Editing a nanobody against a Cys-tRNA deacylase

The target is the Cys-tRNA(Pro)/Cys-tRNA(Cys) deacylase from Anaerolineae, or possibly one domain of it: MTKLKTRAIRELDTKGIPYRILRQAHRARNAQEAAAERGVALRQVVKTLLVKRPDGKHLIALVRGDQRLSLKKLARLVGVKKLEMAPHADVPRITGYQIGAVAPFGLRRSGLPVYVDDHILAEERVSTSAGRHDAGLELATEDLIRAVGGQVADITES

The binder is a nanobody, which starts as: QVQLVESGGGLVQAGGSLRLSCAASGFTSEILRMAWYRQAPGKEREWVAAIVVSKSDTRYADSVKGRFTISRDNAKNTVYLQMNSLKPEDTAVYYCNVLAQTPAGIYYSYWGQGTQVTVSA

Predicted starting complex, target first:
Amino acid sequence: MTKLKTRAIRELDTKGIPYRILRQAHRARNAQEAAAERGVALRQVVKTLLVKRPDGKHLIALVRGDQRLSLKKLARLVGVKKLEMAPHADVPRITGYQIGAVAPFGLRRSGLPVYVDDHILAEERVSTSAGRHDAGLELATEDLIRAVGGQVADITES
Amino acid sequence: QVQLVESGGGLVQAGGSLRLSCAASGFTSEILRMAWYRQAPGKEREWVAAIVVSKSDTRYADSVKGRFTISRDNAKNTVYLQMNSLKPEDTAVYYCNVLAQTPAGIYYSYWGQGTQVTVSA
Repeated sequence: MTKLKTRAIRELDTKGIPYRILRQAHRARNAQEAAAERGVALRQVVKTLLVKRPDGKHLIALVRGDQRLSLKKLARLVGVKKLEMAPHADVPRITGYQIGAVAPFGLRRSGLPVYVDDHILAEERVSTSAGRHDAGLELATEDLIRAVGGQVADITES
Repeated sequence: QVQLVESGGGLVQAGGSLRLSCAASGFTSEILRMAWYRQAPGKEREWVAAIVVSKSDTRYADSVKGRFTISRDNAKNTVYLQMNSLKPEDTAVYYCNVLAQTPAGIYYSYWGQGTQVTVSA
């Protein structure tokens, strides 16, 4: 039995959450490539984004692959004047994953606030990174939401 | 007290139409998504359609796409499923589902008692 093991997969296993591993023939560099390699629609891909507050603390935003995070909407929700995407160097240090392979599970830093775009809820099943550039996960949308917790709101540009 | 009341089920011949309604009441949490599921005898419950409340985004299972339409009225508390071109394979108990969250970010999934749809050949 040759099972891919990442911190993300271990968290799902520990929580008893069913998932499928979607192996990719090639490294995906963005959500569109990930969708193509996994055989899912772009709207089913969930991007895990690291965001930085003015005080230097971080939070996680989950958005659909065909949408862009609205830092303005998120800042309003969080109650700060502005938010910025975290510098690239923060990503592996805070999340434990490399840029382009961030899973919303198994994050190195525990207790990061999570914000989830509500448009993700239209899909029955979604796909995230498995924590590697060559593998994704597929799971029920409600299982994703329960596993990550956090607050659901409209946080994308549209 | 939260209530979901489905109505509109019944017996119809293949090729016919039915419209299901689900009236949601008693919610103190923010409703995020409303959905329809169905369960035929001896089978697992199956997702049919969903509507995201904030922007009225809709999605459909492949088996019903083009025949079923989910919609919500402007009052935000009633969801509909218009079912056209019905087939015997659509025979099932249809359930309304509402996903809501508290201000603290706790999720609750609520289910109605279901309404029977029977499609005869």

The site on the target combines helical residues, including D118, L121, A122, E142, I145 and R146, with strand residues such as Q151 and V152 and loop residues such as E123 and D154. It mixes hydrophobic side chains with acidic ones, and basic R43, R64 and K73 lie nearby. The nanobody meets it with all three binding loops, CDR1 to CDR3, and with framework residue W47. Numbering runs sequentially along each chain and follows no antibody scheme.

All structures and effects here come from modelling, and none has been checked in the lab. Each mutant is built from and compared with the parent sequence, meaning the best design up to that point. Edits are always to the nanobody.

Q: What do L32I in CDR1 and S56G in CDR2 do together?

A: The mutant is predicted to bind more tightly, and it becomes the parent sequence. I32 rests against the target's L121 and V152, as leucine did, keeping a hydrophobic side chain on a hydrophobic patch. Position 56 has no lasting contact either way, and the nanobody's D57 loses its salt bridge to the target's R64. Glycine may let the loop relax, but the contacts don't explain the gain or show which edit supplies it.

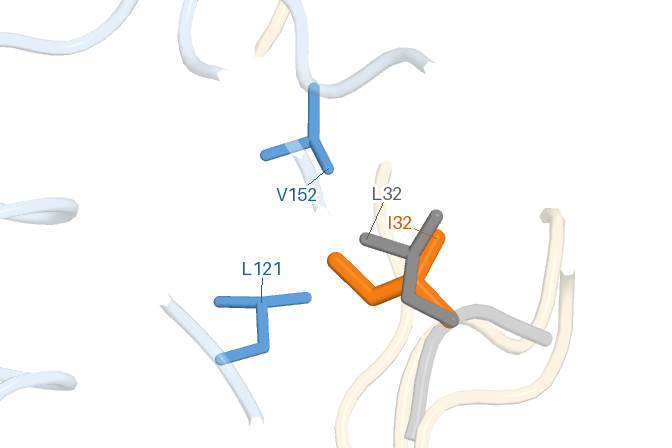
L32I beside the target's L121 and V152, with the old side chain in gray, the new one in orange and target residues in blue. The close-ups each come from a single predicted structure, whose polar contacts are dashed; the text goes by what most predictions agree on, which may be fewer bonds.

Q: How does G105N, in CDR3, fare?

A: This edit is predicted to be harmful. Glycine only grazes the target's G149 and G150, while asparagine lies against G150 and Q151. Elsewhere, the nanobody's Y107 stops packing on the target's G149, and its K55 stops packing on D154. The added side chain may nudge the binder out of its fit.

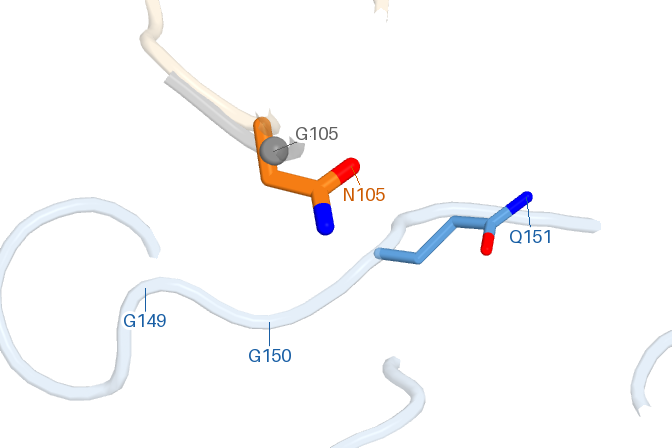
G105N with the target's G149, G150 and Q151.

Q: What about G105L at the same position?

A: The mutant is expected to be a weaker binder. Leucine reaches the target's Q151, but the nanobody's Q101 no longer packs on V152. A polar and a hydrophobic replacement both trade old contacts for new, which suggests that the loop benefits from glycine's small size or flexibility.

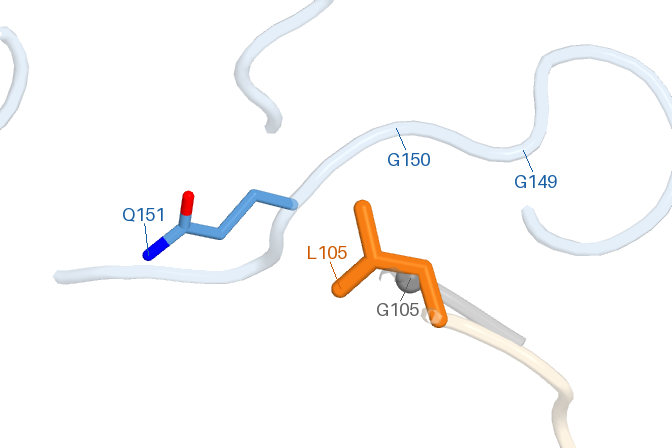
G105L near the target's G149, G150 and Q151.

Q: What happens when I32D is paired with Y107L in CDR3?

A: The pair is predicted to be very harmful, and the model finds no reliable binding position. In the parent sequence, I32 covers the target's L121 and V152, while Y107 lies across I145, R146, G149 and V152 and hydrogen-bonds to the backbone of G149 and G150. Leucine cannot make the tyrosine hydroxyl's bonds, and aspartate brings a charge to a hydrophobic patch. Either could matter.

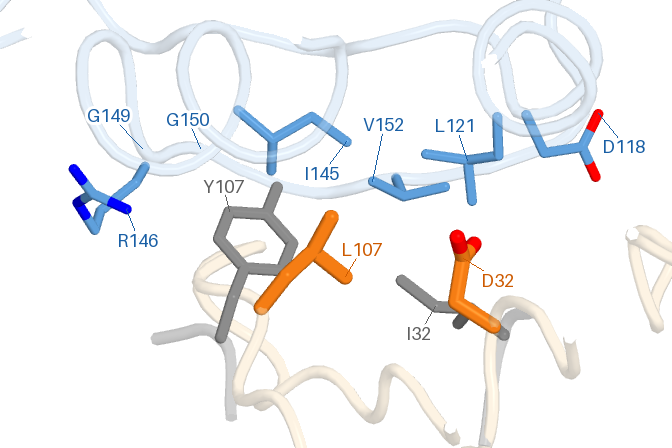
I32D and Y107L laid onto the earlier design's pose, with target residues including L121, I145, R146 and V152.

Q: How about R59Y in CDR2 with S109M in CDR3?

A: Binding is predicted to be much weaker, and the nanobody sits differently. R59 forms a salt bridge with the target's E123 and packs on R43 and A122, whereas Y59 ends up against D154. S109 hydrogen-bonds to the target's E142, while methionine only packs on E142 and L121. Both edits remove a polar partner from a glutamate, which may unsettle the original arrangement.

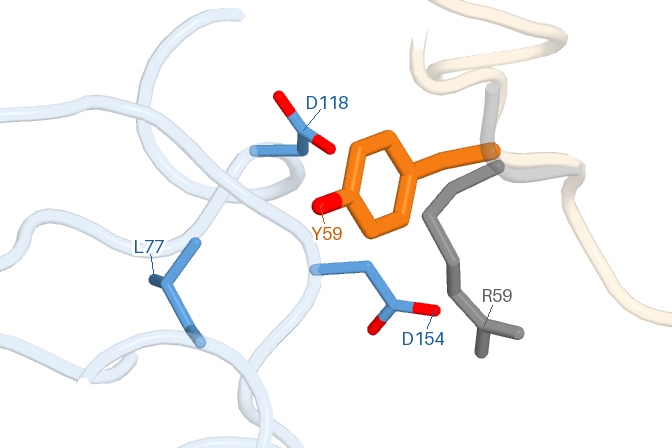
R59Y with the old binder laid onto the new pose, showing the target's L77, D118 and D154.

Q: What is the effect of V52P in CDR2 plus G105S?

A: This mutant is expected to be a far weaker binder, with no convincing placement on the target. V52 normally nestles against the target's D118, L121 and A122. Proline restricts the backbone and removes an amide hydrogen, so it could distort CDR2. Serine also replaces the glycine at 105, and the two effects can't be separated.

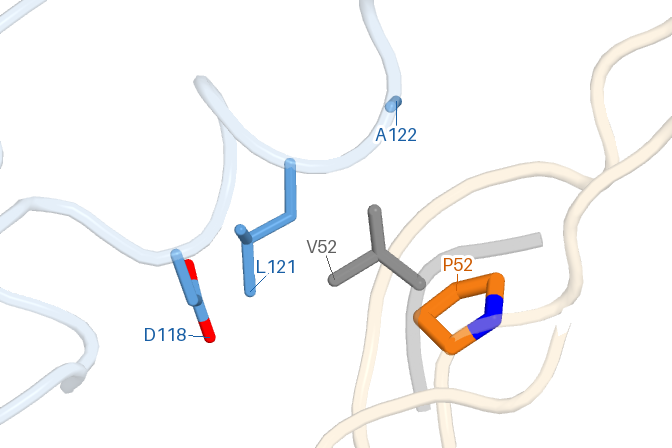
V52P with the target's D118, L121 and A122.

Q: What does S54R do in CDR2?

A: It is predicted to be helpful, and R54 joins the parent sequence. Serine offers the target's D118 a hydrogen bond. Arginine forms a salt bridge with that aspartate and packs along it, and the nanobody's neighboring K55 now packs on D118 too. A long, positive side chain seems well matched to this acidic spot.

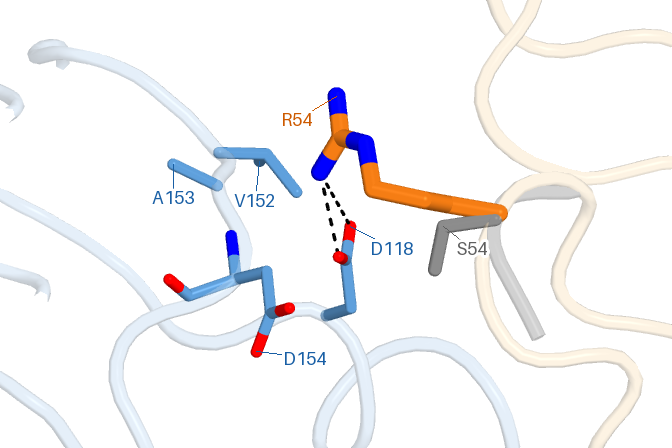
S54R among the target's D118, V152, A153 and D154.

Q: How does R33I, in CDR1, change things?

A: The mutant is predicted to bind far more weakly, and the model cannot place it with confidence. R33 packs on the target's L121 and forms a salt bridge with E142. Isoleucine is hydrophobic enough for L121, but it is shorter, branched and uncharged. Arginine's reach, its charge or both appear to matter.

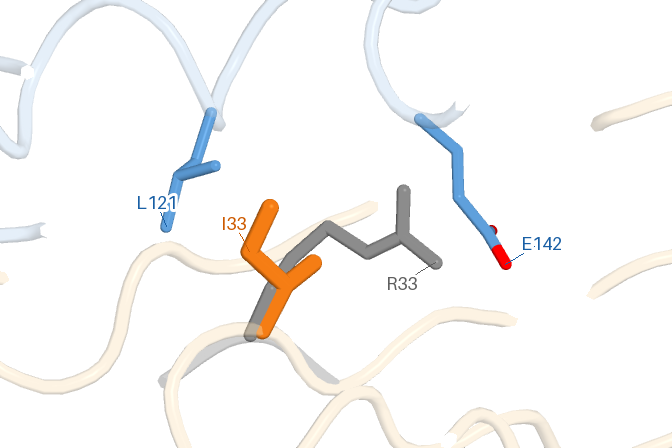
R33I laid onto the earlier design's pose, beside the target's L121 and E142.

Q: What comes of combining D57E in CDR2 with Y107L?

A: The result is expected to be a stronger binder, and both edits enter the parent sequence. D57 only brushes the target's R64, H119 and A122. Glutamate, one carbon longer, makes a salt bridge with R64 and packs on A122. L107 keeps the packing on I145 and R146 and the hydrogen bond from its own backbone to R146, but gives up tyrosine's contacts with G149, G150 and V152.

The nanobody's Q101 gains hydrogen bonds to the target's Q151 and G150 backbone, and R54 gains one to the V152 backbone, while R33 loses its bridge to E142. Neither edit can take sole credit. Still, leucine is tolerated here, which points toward I32D as the problem in the earlier pairing.

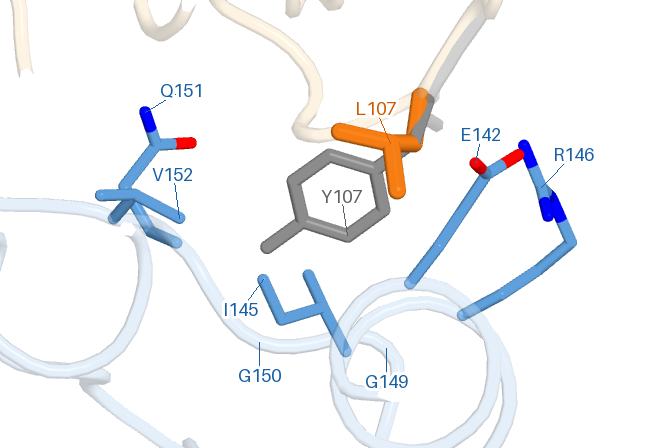
Y107L with target residues including I145, R146, G149, G150 and V152.

Q: On this parent sequence, what do R33I and the CDR3 edit P103I do?

A: Together they are predicted to be very harmful, leaving no dependable model of the complex. P103 makes only glancing contact with the target's Q151, though it may shape the loop. R33I did comparable damage alone, so it could account for this. R33 now only packs on L121, which suggests its value goes beyond the E142 salt bridge.

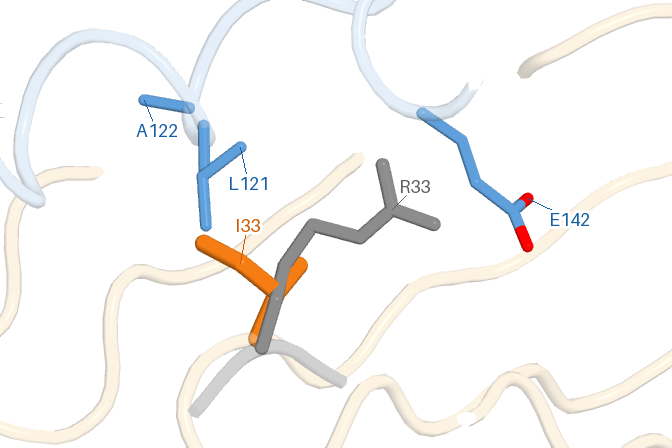
R33I near the target's L121, A122 and E142.

Q: How does K55Y in CDR2 fare alongside Y108V in CDR3?

A: Much weaker binding is predicted. K55 packs on the target's D118, H119 and D154, forms a salt bridge with D154 and hydrogen-bonds to the S158 backbone, despite the like charge of K73 nearby. Tyrosine keeps the packing, but swaps the bridge for a hydrogen bond and loses S158. V108 loses tyrosine's faint touch on the target's R146.

Elsewhere, the nanobody's I32 and R54 lose contact with V152 and its L99 stops packing on E142, although R33 regains its bridge. The missing lysine charge is a plausible cause, but Y108V may contribute.

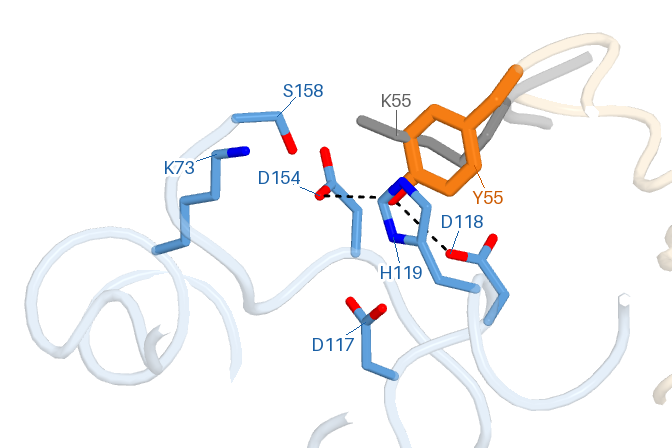
K55Y with target residues including K73, D118, H119, D154 and S158.

Q: And R33Y together with K55Q?

A: This mutant is expected to be a much weaker binder. Y33 packs on the target's L121, as arginine does. Q55 packs on and hydrogen-bonds to D118 and H119, but loses D154 and S158, and the nanobody's Q101 loses its bond to Q151. Removing two positive charges facing a largely acidic surface probably costs more than the new hydrogen bonds return.

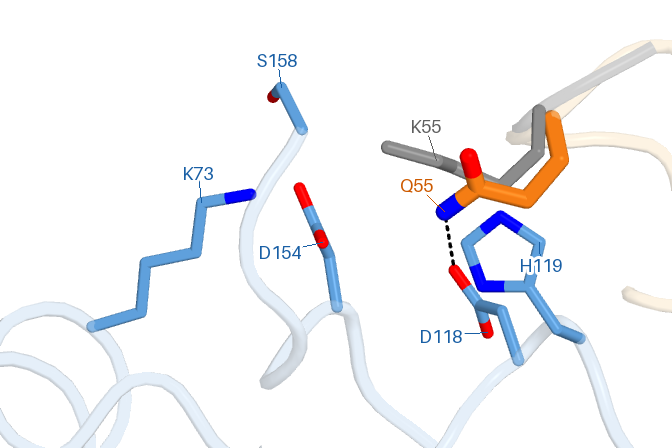
K55Q with the target's K73, D118, H119, D154 and S158.

Q: What follows from R59I plus Y108R?

A: The combination is predicted to bind far more weakly. I59 still packs on the target's R43, A122 and E123, but cannot form the E123 salt bridge. R108 just skims the target's R146, as tyrosine does, now bringing a like charge. The nanobody's K55 gains a hydrogen bond to H119 but stops packing on D118, while Q101 and L107 lose their bonds to Q151 and R146. The cost could come from either edit.

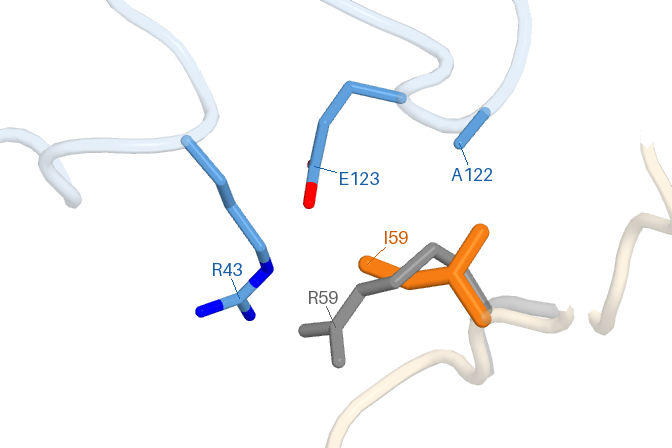
R59I against the target's R43, A122 and E123.

Q: What does R59Y do by itself?

A: It is predicted to be harmful. Tyrosine has only a light touch on the target's A122, giving up the E123 salt bridge and arginine's packing. The nanobody's W47 picks up A122 and E123, and R33 regains E142, but these apparently don't compensate. Arginine's pairing with E123 seems worth its closeness to the target's positive R43.

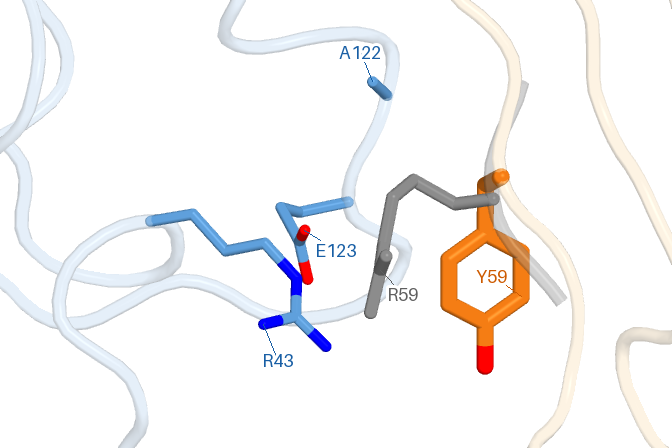
R59Y near the target's R43, A122 and E123.

Q: What about R33L with L107G?

A: These edits are predicted to be very harmful, and no trustworthy binding position emerges. Glycine removes the side chain that packs on the target's I145 and R146, while leucine shortens and neutralizes the residue against L121. The result fits the other substitutions at 33, though the effect of L107G can't be separated out.

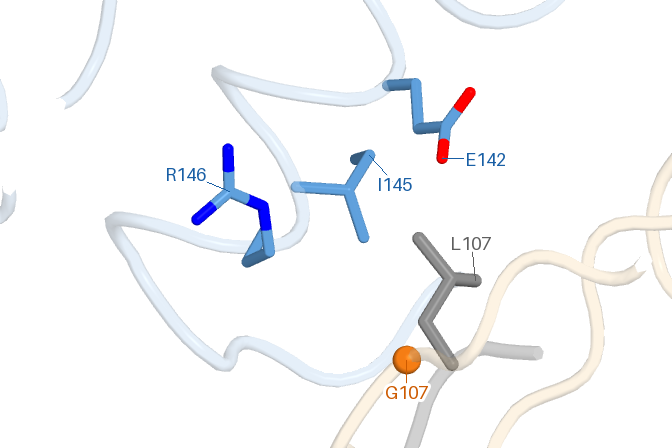
L107G with the target's E142, I145 and R146.

The best design overall carries L32I, S54R, S56G, D57E and Y107L. It has a confidently modelled interface and is predicted to bind much more tightly than the starting nanobody.

Its sequence is: QVQLVESGGGLVQAGGSLRLSCAASGFTSEIIRMAWYRQAPGKEREWVAAIVVRKGETRYADSVKGRFTISRDNAKNTVYLQMNSLKPEDTAVYYCNVLAQTPAGILYSYWGQGTQVTVSA

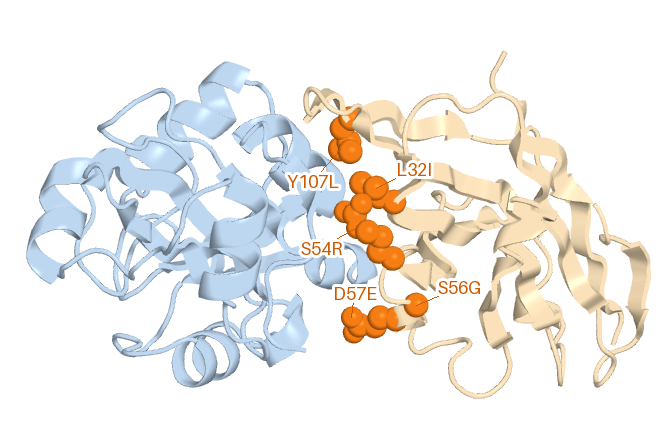
The final complex, with the target in pale blue, the binder in pale orange and the side chains that differ from the start as orange spheres.

For this target, the predictions favor hydrophobic contacts bordered by matched charges. The nanobody's I32 and V52 cover the patch around the target's L121, A122 and V152, and L107 rests on I145 and R146. Long, charged side chains suit CDR2, where R54 pairs with the target's D118, K55 with D154, E57 with R64 and R59 with E123. Arginine is favored at 33 even without a steady salt bridge, and the nanobody's Q101 supplies hydrogen bonds along the target's G150 to V152.

The predictions argue most directly against isoleucine at 33, tyrosine at 59 and asparagine or leucine in place of G105. On evidence from paired edits only, they also discourage aspartate at 32, proline at 52, a neutral residue at 55 and glycine at 107.